# Fitting an antibody to an NfeD-like domain

How does a binder cover greasy side chains without stranding the charges beside them? That is the problem posed by this target, an NfeD-like C-terminal domain-containing protein from Cyanobacteriota. The site mixes tryptophan, phenylalanine and isoleucine with arginine and glutamate, spread over strands and loops. All structures and effects on binding here come from computation, and none has been measured.

Target sequence: MFIFQNPSDRRAIVEETIRPNHSGRVRFQGSWWFARCMADITIEPGEEVCVVGHQGITLLVEPSLVLTSGKN

Starting antibody Fv, heavy and light variable domains: VH: QVQLVQSGAEVKKPGSSVKVSCKASGYNFKYNLTHWVRQAPGQGLEWIGWILLLFGLTEYNEKFKGKATITADESTNTAYMELSSLRSEDTAVYYCARGEGTEYIDYWGQGTLVTVSS VL: DIQMTQSPSTLSASVGDRVTITCRSSQSLLDSHGNNYLEWYQQKPGKAPKLLIYKASTLQSGVPARFSGSGSGTEFTLTISSLQPDDFATYYCFQDLSYPYTFGQGTKVEVK

The predicted pose of the binder on its target:
Amino acid sequence: MFIFQNPSDRRAIVEETIRPNHSGRVRFQGSWWFARCMADITIEPGEEVCVVGHQGITLLVEPSLVLTSGKN
Amino acid sequence: QVQLVQSGAEVKKPGSSVKVSCKASGYNFKYNLTHWVRQAPGQGLEWIGWILLLFGLTEYNEKFKGKATITADESTNTAYMELSSLRSEDTAVYYCARGEGTEYIDYWGQGTLVTVSS
Amino acid sequence: DIQMTQSPSTLSASVGDRVTITCRSSQSLLDSHGNNYLEWYQQKPGKAPKLLIYKASTLQSGVPARFSGSGSGTEFTLTISSLQPDDFATYYCFQDLSYPYTFGQGTKVEVK
């Protein structure tokens, strides 16, 4: 199990759509990674996600809570 | 300025082992695959396996399981491949190479010739 | 295992020629997102391979525009639009879709 201490170290940007039960791709730490989201949602290219774990070399991601607060 | 610099050529006797090093610089070594590929004299390229330090994972071509052991040292940004029980057919140039993250190979080391002869 | 077969094995050409090399895979290299997991590498004697094309058709940064890749699924082509002296080399296709990752046997492009 790998745990990031800084929230910014967990940041990734979606590059290929992440669909429920399907891998997409993210730009993470300057490189391309396969990524999945365990929630029943679709995440589109350009959206920011947070890395919360991994299965093999596939990242497990969730929508970023930091960016959703915007003006608030 | 991505660079992979490998250890020098080795001449080994059958039955011995060899450990080839691959020092990475100019990129985040921990977050990119390091592959190993071999090329026997006058022949094509064969993929051996990779290591990913971020998760402590390796993957091997089944052909090389039991022959090759891939390791890495984060503190020195160095990958290693050890070949055991050397035979003459293990004579080849061995390359390390960087994956773009977990994707395609984009940069290669200069290669290390391993010669196994009696 | 996915077998990668290149043709021709050897090709004689002159500077200025249009050169076409083909690569056939025993299984489709296309994923559900429309990416083909096929790369082209150039190798000169005594040197490491150099990436030319990734994902079948995307030119690597710093590679001359006379190189192009095309194809999808099981058949792929590397084209050199006007061969230059620096292009005499051996070319390999490579699949990185499924383990074990495999190379084609190579195509040597040599001076006529």
């Amino acid at each position: 199990m790998f745990i990031f201490q800084n929230p910014s170290d967990r940041r990734a940007i979606v590059e290929e759509t992440i669909r429920p039960n399907h891998s997409g791709r993210v730009r993470f730490q300057g490189s391309w990674w396969f990524a999945r989201c365990m929630a029943d949602i679709t995440i589109e290219p350009g959206e920011e996600v947070c890395v919360v774990g991994h299965q093999g070399i596939t990242l497990l991601v969730e929508p970023s809570l930091v960016l959703t607060s915007g003006k608030n | 300025q991505v660079q992979l610099v490998q250890s020098g050529a080795e001449v080994k006797k059958p039955g011995s082992s060899v450990k080839v090093s691959c020092k990475a610089s100019g990129y985040n070594f921990k977050y990119n695959l390091t592959h190993w590929v071999r090329q026997a004299p006058g022949q094509g390229l064969e993929w051996i396996g990779w290591i990913l330090l971020l998760f402590g994972l390796t993957e091997y071509n089944e052909k090389f399981k039991g022959k090759a052991t891939i390791t890495a040292d984060e503190s020195t940004n160095t990958a290693y491949m050890e070949l055991s029980s050397l035979r003459s057919e293990d004579t080849a140039v061995y390359y390390c190479a960087r994956g773009e993250g977990t994707e395609y190979i984009d940069y290669w080391g200069q290669g290390t010739l391993v010669t196994v002869s009696s | 295992d996915i077998q990668m077969t290149q043709s021709p094995s050897t090709l004689s050409a002159s500077v200025g020629d249009r050169v076409t090399i083909t690569c056939r895979s025993s299984q489709s290299l296309l994923d559900s997102h429309g990416n083909n997991y096929l790369e082209w590498y150039q190798q000169k004697p005594g040197k490491a391979p150099k990436l030319l094309i990734y994902k079948a058709s995307t030119l690597q940064s710093g590679v001359p525009a006379r190189f192009s890749g095309s194809g999808s699924g099981t058949e792929f082509t590397l084209t050199i639009s006007s061969l230059q002296p620096d292009d005499f080399a051996t070319y390999y296709c490579f699949q990185d879709l499924s383990y074990p990752y495999t190379f084609g046997q190579g195509t040597k492009v040599e001076v006529k």

Residues are numbered sequentially along each chain. Each mutant is made from the running best and compared with it, beginning with the starting design.

## 1. Light-chain Y37E

True or false: light-chain Y37E changes predicted binding very little. True.

Light-chain Tyr37, in CDR-L1, rests against target Phe34, whereas glutamate finds no lasting partner. Heavy-chain Glu100 also loses contact with target Trp32, while light-chain His33 picks up target Gly24. This aromatic pairing appears dispensable, but removing it gains nothing, so the starting design stays.

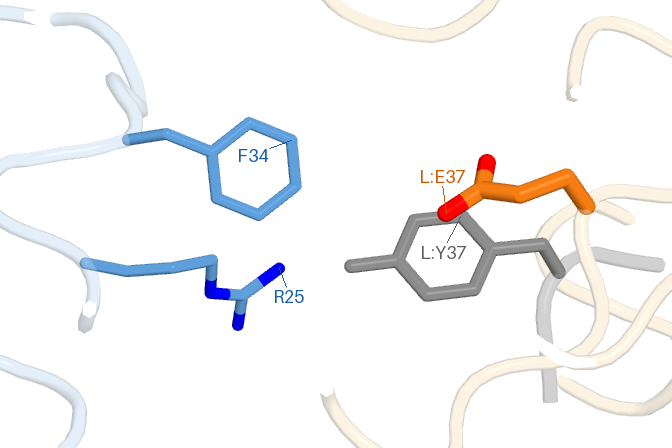
Light-chain Y37E beside target Arg25 and Phe34, with the old side chain in gray, the new one in orange and the target's residues in blue. In every panel, a dashed line is a polar contact in that particular model; some don't hold up in repeat predictions, and the text doesn't count them.

## 2. Heavy-chain F55H

Does heavy-chain F55H weaken the modelled interaction? Yes, severely.

Heavy-chain Phe55, in CDR-H2, nestles among target Phe2, Trp33, His54 and Leu59. With histidine, the complex cannot be placed reliably, so there are no new contacts to read. A smaller, more polar ring probably suits this largely hydrophobic patch poorly. Phenylalanine stays.

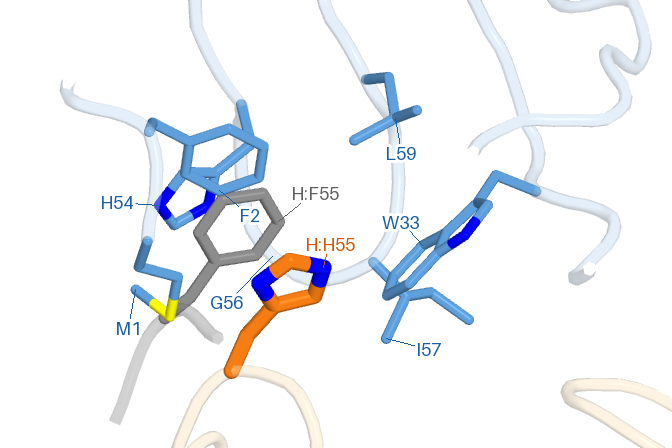
Heavy-chain F55H among target residues including Phe2, Trp33, His54 and Leu59.

## 3. Heavy-chain T102S with light-chain H33Y

Say we engineer in heavy-chain T102S and light-chain H33Y. Is a gain, a loss or no real change predicted? No real change.

Heavy-chain Thr102, in CDR-H3, touches target Trp33 and Ile57 and hydrogen-bonds to the backbone of target Trp32 through both its own backbone and its hydroxyl. Serine keeps the packing and the backbone pairing, but its hydroxyl turns to the backbone of target Phe34.

In CDR-L1, light-chain His33 hydrogen-bonds to the backbone of target Ser23. Tyrosine keeps that link, adds one to the backbone of target Thr17, and lies against target Arg19, Ser23 and Gly24. Heavy-chain Tyr31, meanwhile, slips off target Trp33. The added contacts bring no net benefit, and neither change is kept.

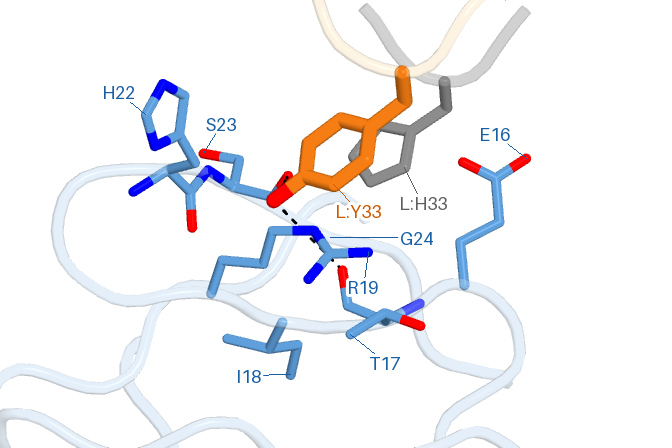
Light-chain H33Y with target residues including Thr17, Arg19, Ser23 and Gly24.

## 4. Light-chain N35I

Before light-chain N35I goes on the order sheet, is it expected to hurt binding? No, it is essentially neutral.

Light-chain Asn35, in CDR-L1, hydrogen-bonds to target Glu16. Isoleucine cannot, and leans on target Arg25 instead. In the heavy chain, Gly101 gains a backbone hydrogen bond to target Ser31 and Glu100 loses touch with target Trp32. The exchanges seem to balance, and asparagine remains.

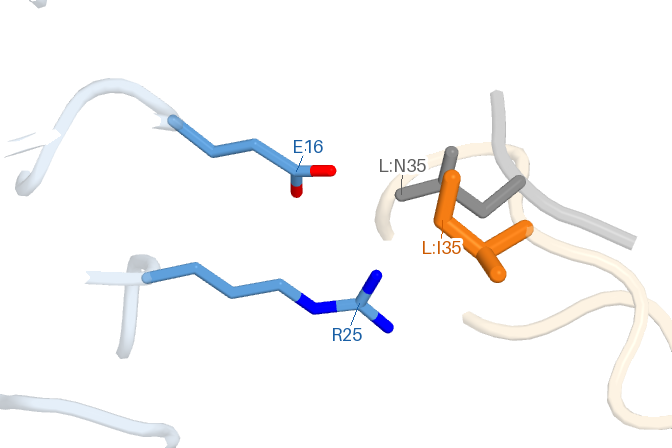
Light-chain N35I near target Glu16 and Arg25.

## 5. Heavy-chain G101S

Does heavy-chain G101S do anything to predicted binding? Not really.

Heavy-chain Gly101, in CDR-H3, only grazes target Ser31 and Trp32, and serine just brushes the latter. Other heavy-chain contacts disappear: Tyr31 with target Trp33, Glu100 with target Trp32, and the backbone pairing of Thr102 with target Trp32. The contacts do not explain why these losses cost so little. The change is set aside.

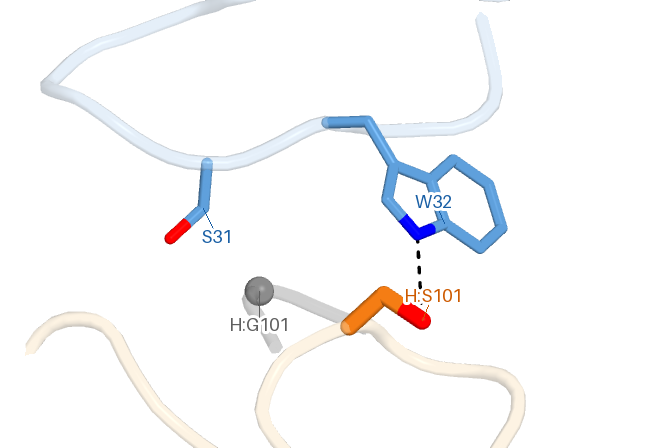
Heavy-chain G101S next to target Ser31 and Trp32.

## 6. Light-chain Y101F

True or false: light-chain Y101F makes little difference to computed binding. True.

Neither tyrosine nor phenylalanine at this CDR-L3 position holds a contact with the target, so the missing hydroxyl presumably has no interface job. Heavy-chain Glu100 gains a hydrogen bond to the backbone of target Trp32, with no evident benefit. The starting design is still the running best.

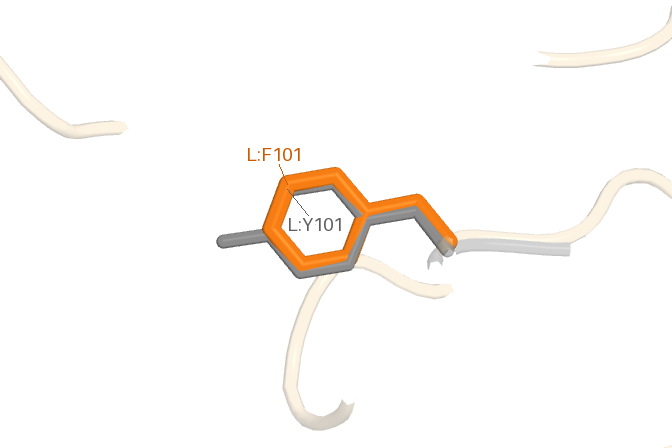
Light-chain Y101F, with no target residue near enough to be drawn.

## 7. Heavy-chain T102R

Does heavy-chain T102R weaken the predicted interaction? No, it is essentially unaffected.

Arginine gives up threonine's hydroxyl bond and its contact with target Trp33. It preserves the backbone pairing with target Trp32 and lies along target Trp32, Phe34 and Ile57. Heavy-chain Tyr31 and Glu100 lose their contacts with target Trp33 and Trp32, respectively. The position seems accommodating, perhaps because backbone pairing needs no particular side chain and arginine's stem can cover nonpolar surface. The change is not adopted.

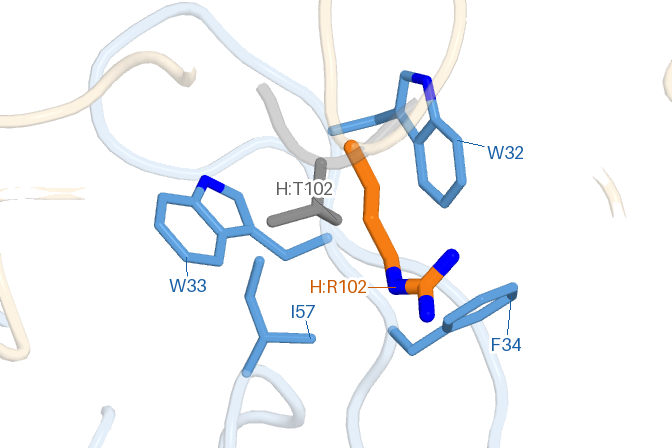
Heavy-chain T102R with target Trp32, Trp33, Phe34 and Ile57.

## 8. Heavy-chain L57D

Say we introduce heavy-chain L57D. Should we expect a gain, a loss or no real change? A loss in predicted binding.

Heavy-chain Leu57, in CDR-H2, covers the target loop at Gly56 and Ile57. The aspartate mutant yields no trustworthy arrangement of the complex. A likely reason is that a carboxylate would have to shed water against a surface with no positive charge to repay it. Leucine is retained.

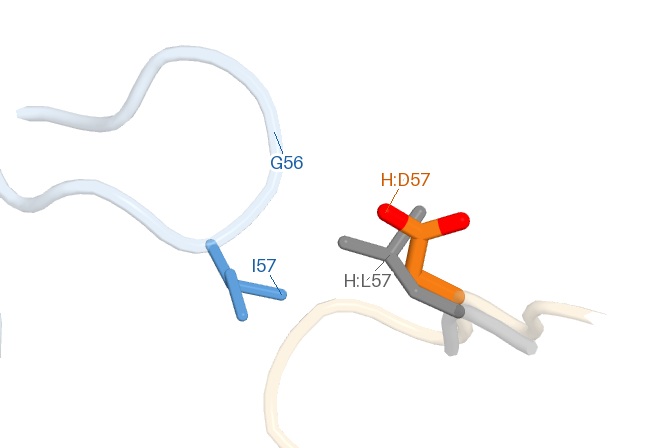
Heavy-chain L57D beside target Gly56 and Ile57.

## 9. Heavy-chain T102V with light-chain H33N

Before we order heavy-chain T102V with light-chain H33N, is the pair predicted to hurt binding? No, it helps.

Valine has threonine's shape, with a methyl in place of the hydroxyl. It forfeits the side-chain hydrogen bond but keeps the backbone pairing with target Trp32, and adds target Phe34 to its contacts with target Trp33 and Ile57. Light-chain Asn33 bonds to the backbone of target Ser23, just as histidine does.

A better hydrophobic fit is plausible, but neither change is tested alone, so the credit belongs to the pair. Both enter the running best.

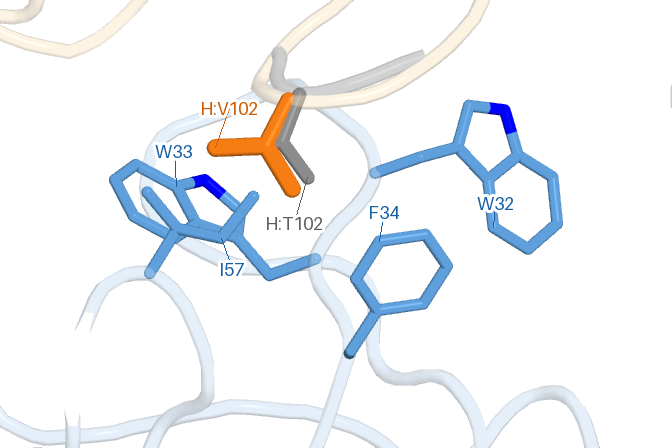
Heavy-chain T102V among target Trp32, Trp33, Phe34 and Ile57.

## 10. Light-chain N33D

Does light-chain N33D do anything to modelled binding? Yes, it weakens it greatly.

Light-chain Asn33 hydrogen-bonds to the backbone of target Ser23, and with aspartate the binding geometry becomes uncertain. Histidine, tyrosine and asparagine all make this bond and can all donate a hydrogen, which charged aspartate cannot. Its charge may also be unwelcome near target Glu16. Asparagine stays.

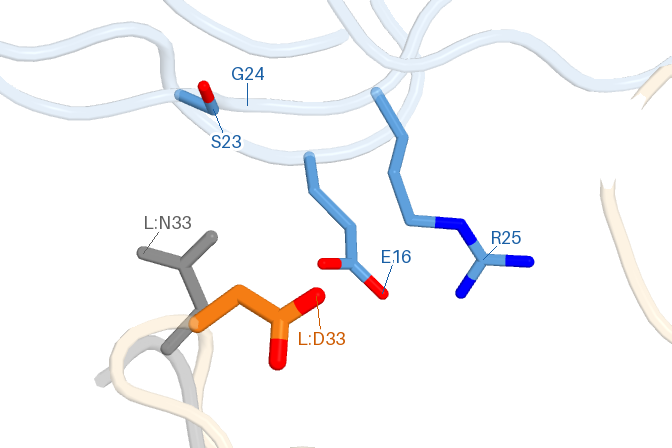
Light-chain N33D, overlaid on the running best's pose, with target Glu16, Ser23, Gly24 and Arg25.

## 11. Heavy-chain W50V/F55Y

True or false: heavy-chain W50V/F55Y changes predicted binding very little. False; it deteriorates sharply.

In the running best, heavy-chain Trp50 of CDR-H2 presses on target Ile57, while heavy-chain Phe55 meets target Ile3, Trp33, His54 and Leu59. The mutant has no dependable docked structure. Valine removes much hydrophobic surface, and tyrosine brings a hydroxyl into a greasy patch. Either or both could be responsible, and both are dropped.

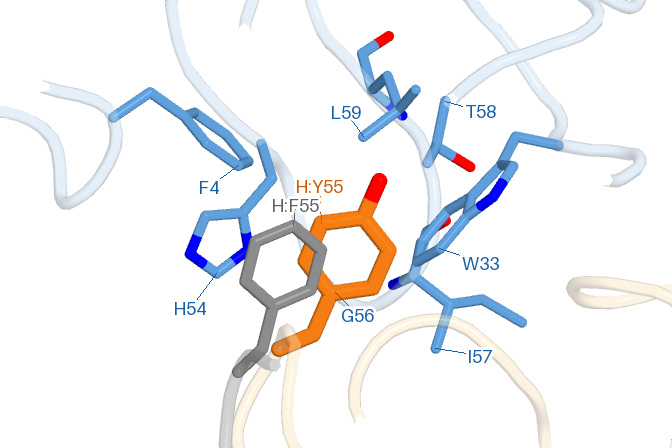
Heavy-chain F55Y, overlaid on the running best's pose, with target residues including Trp33, His54 and Leu59.

## 12. Heavy-chain E103M

Does heavy-chain E103M weaken the computed interaction? No, the interaction tightens.

Heavy-chain Glu103, in CDR-H3, forms a salt bridge with target Arg25 while lying against target Trp32 and Phe34. Methionine loses the bridge but nestles against target Arg25, Trp32, Trp33 and Phe34. The inference is that a flexible, nonpolar side chain suits these aromatic neighbours better than a charge does, even a paired one. Met103 joins the running best.

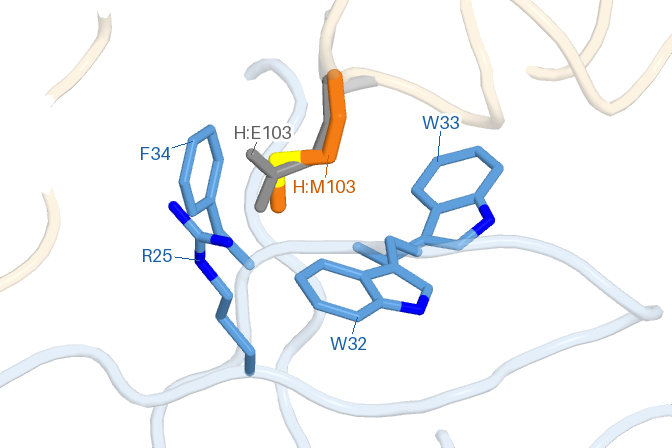
Heavy-chain E103M with target Arg25, Trp32, Trp33 and Phe34.

## 13. Heavy-chain F55S/V102A

Say we build heavy-chain F55S/V102A. Is the forecast a gain, a loss or no real change? A large predicted loss.

Heavy-chain Phe55 contacts target Trp33, His54 and Leu59. Heavy-chain Val102 contacts target Trp33, Phe34 and Ile57, besides its backbone pairing. Shrinking both leaves no convincing bound model, perhaps because target Trp33 loses cover from both loops at once. The earlier F55H result and the tolerance at heavy-chain position 102 make F55S the stronger suspect, though the two are not separated here. Neither is carried forward.

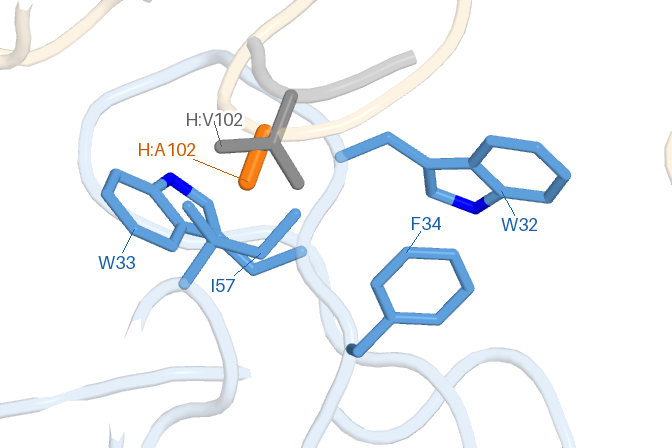
Heavy-chain V102A near target Trp32, Trp33, Phe34 and Ile57.

## 14. Heavy-chain L52F

Before heavy-chain L52F is ordered, is it expected to hurt binding? Yes, predicted binding suffers badly.

At this CDR-H2 position, leucine and phenylalanine both touch target Trp33 and Ile57. The differences lie elsewhere. Heavy-chain Tyr31 loses target Phe28 and Trp33, heavy-chain Glu100 loses target Ser31, and light-chain Asp31 comes close to the like-charged target Glu16. New hydrogen bonds, from heavy-chain Asn32 to target Ser31 and from light-chain Asn33 to target Arg19, do not compensate. The larger ring may push the partners out of their close fit. Leucine remains.

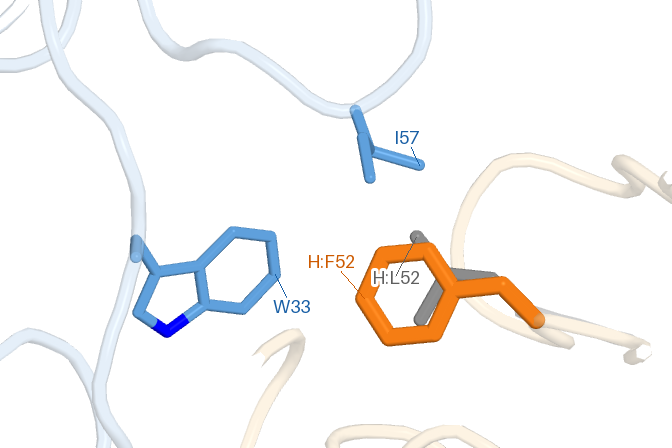
Heavy-chain L52F against target Trp33 and Ile57.

## 15. Heavy-chain N32H with light-chain S32D

Does heavy-chain N32H with light-chain S32D do anything to predicted binding? Yes, it strengthens it.

In the running best, heavy-chain Asn32 of CDR-H1 scarcely reaches target Ser31, whereas histidine settles against it. Light-chain position 32, in CDR-L1, has no persistent target contact as either serine or aspartate. Closer packing by histidine is the visible difference, but an indirect effect of the aspartate cannot be excluded. Both changes are kept.

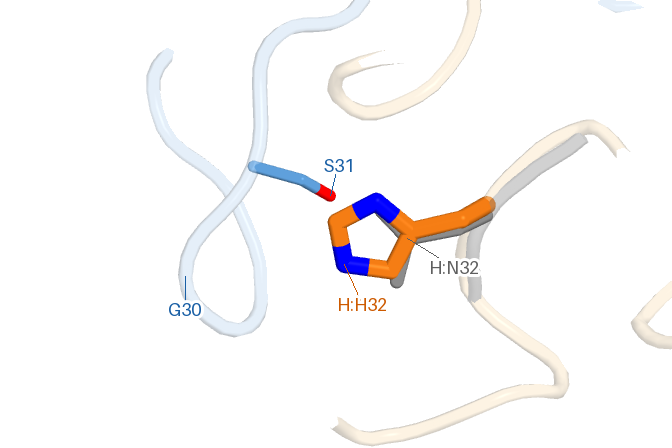
Heavy-chain N32H beside target Gly30 and Ser31.

## What does this target want from a binder?

The best design overall carries heavy-chain N32H/T102V/E103M and light-chain S32D/H33N. Its predicted binding is far better than that of the starting design, and its interface is modelled with confidence.

Final sequences: VH: QVQLVQSGAEVKKPGSSVKVSCKASGYNFKYHLTHWVRQAPGQGLEWIGWILLLFGLTEYNEKFKGKATITADESTNTAYMELSSLRSEDTAVYYCARGEGVMYIDYWGQGTLVTVSS VL: DIQMTQSPSTLSASVGDRVTITCRSSQSLLDDNGNNYLEWYQQKPGKAPKLLIYKASTLQSGVPARFSGSGSGTEFTLTISSLQPDDFATYYCFQDLSYPYTFGQGTKVEVK

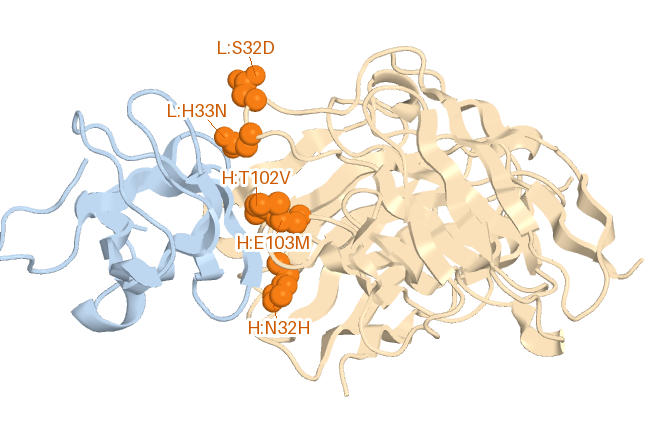
The whole final complex, with the target in pale blue, the binder in pale orange and the side chains that differ from the start as orange spheres.

The predictions favor a well-fitted hydrophobic cover over target Trp33, Ile57 and Leu59. Heavy-chain CDR-H2 supplies much of it, with Phe55, Leu52 and Leu57 preferred over the replacements tried alone. Heavy-chain Trp50 also meets target Ile57, and heavy-chain Tyr31 spans target Phe4, Phe28, Gln29 and Trp33, though neither is tested by itself.

Along target Trp32 to Phe34, they favor nonpolar side chains from heavy-chain CDR-H3. Methionine at 103 helps on its own, while valine at 102 belongs to a successful pair and keeps the backbone bond to target Trp32. Nearby, heavy-chain Glu100 retains a salt bridge with target Arg27, and heavy-chain His32 covers target Ser31. At light-chain position 33, a neutral hydrogen-bond donor facing target Ser23 is preferred. Light-chain positions 35, 37 and 101 tolerate the changes tried.

The predictions argue against a more polar or smaller residue at heavy-chain 55, extra bulk at heavy-chain 52, and aspartate at heavy-chain 57 or light-chain 33.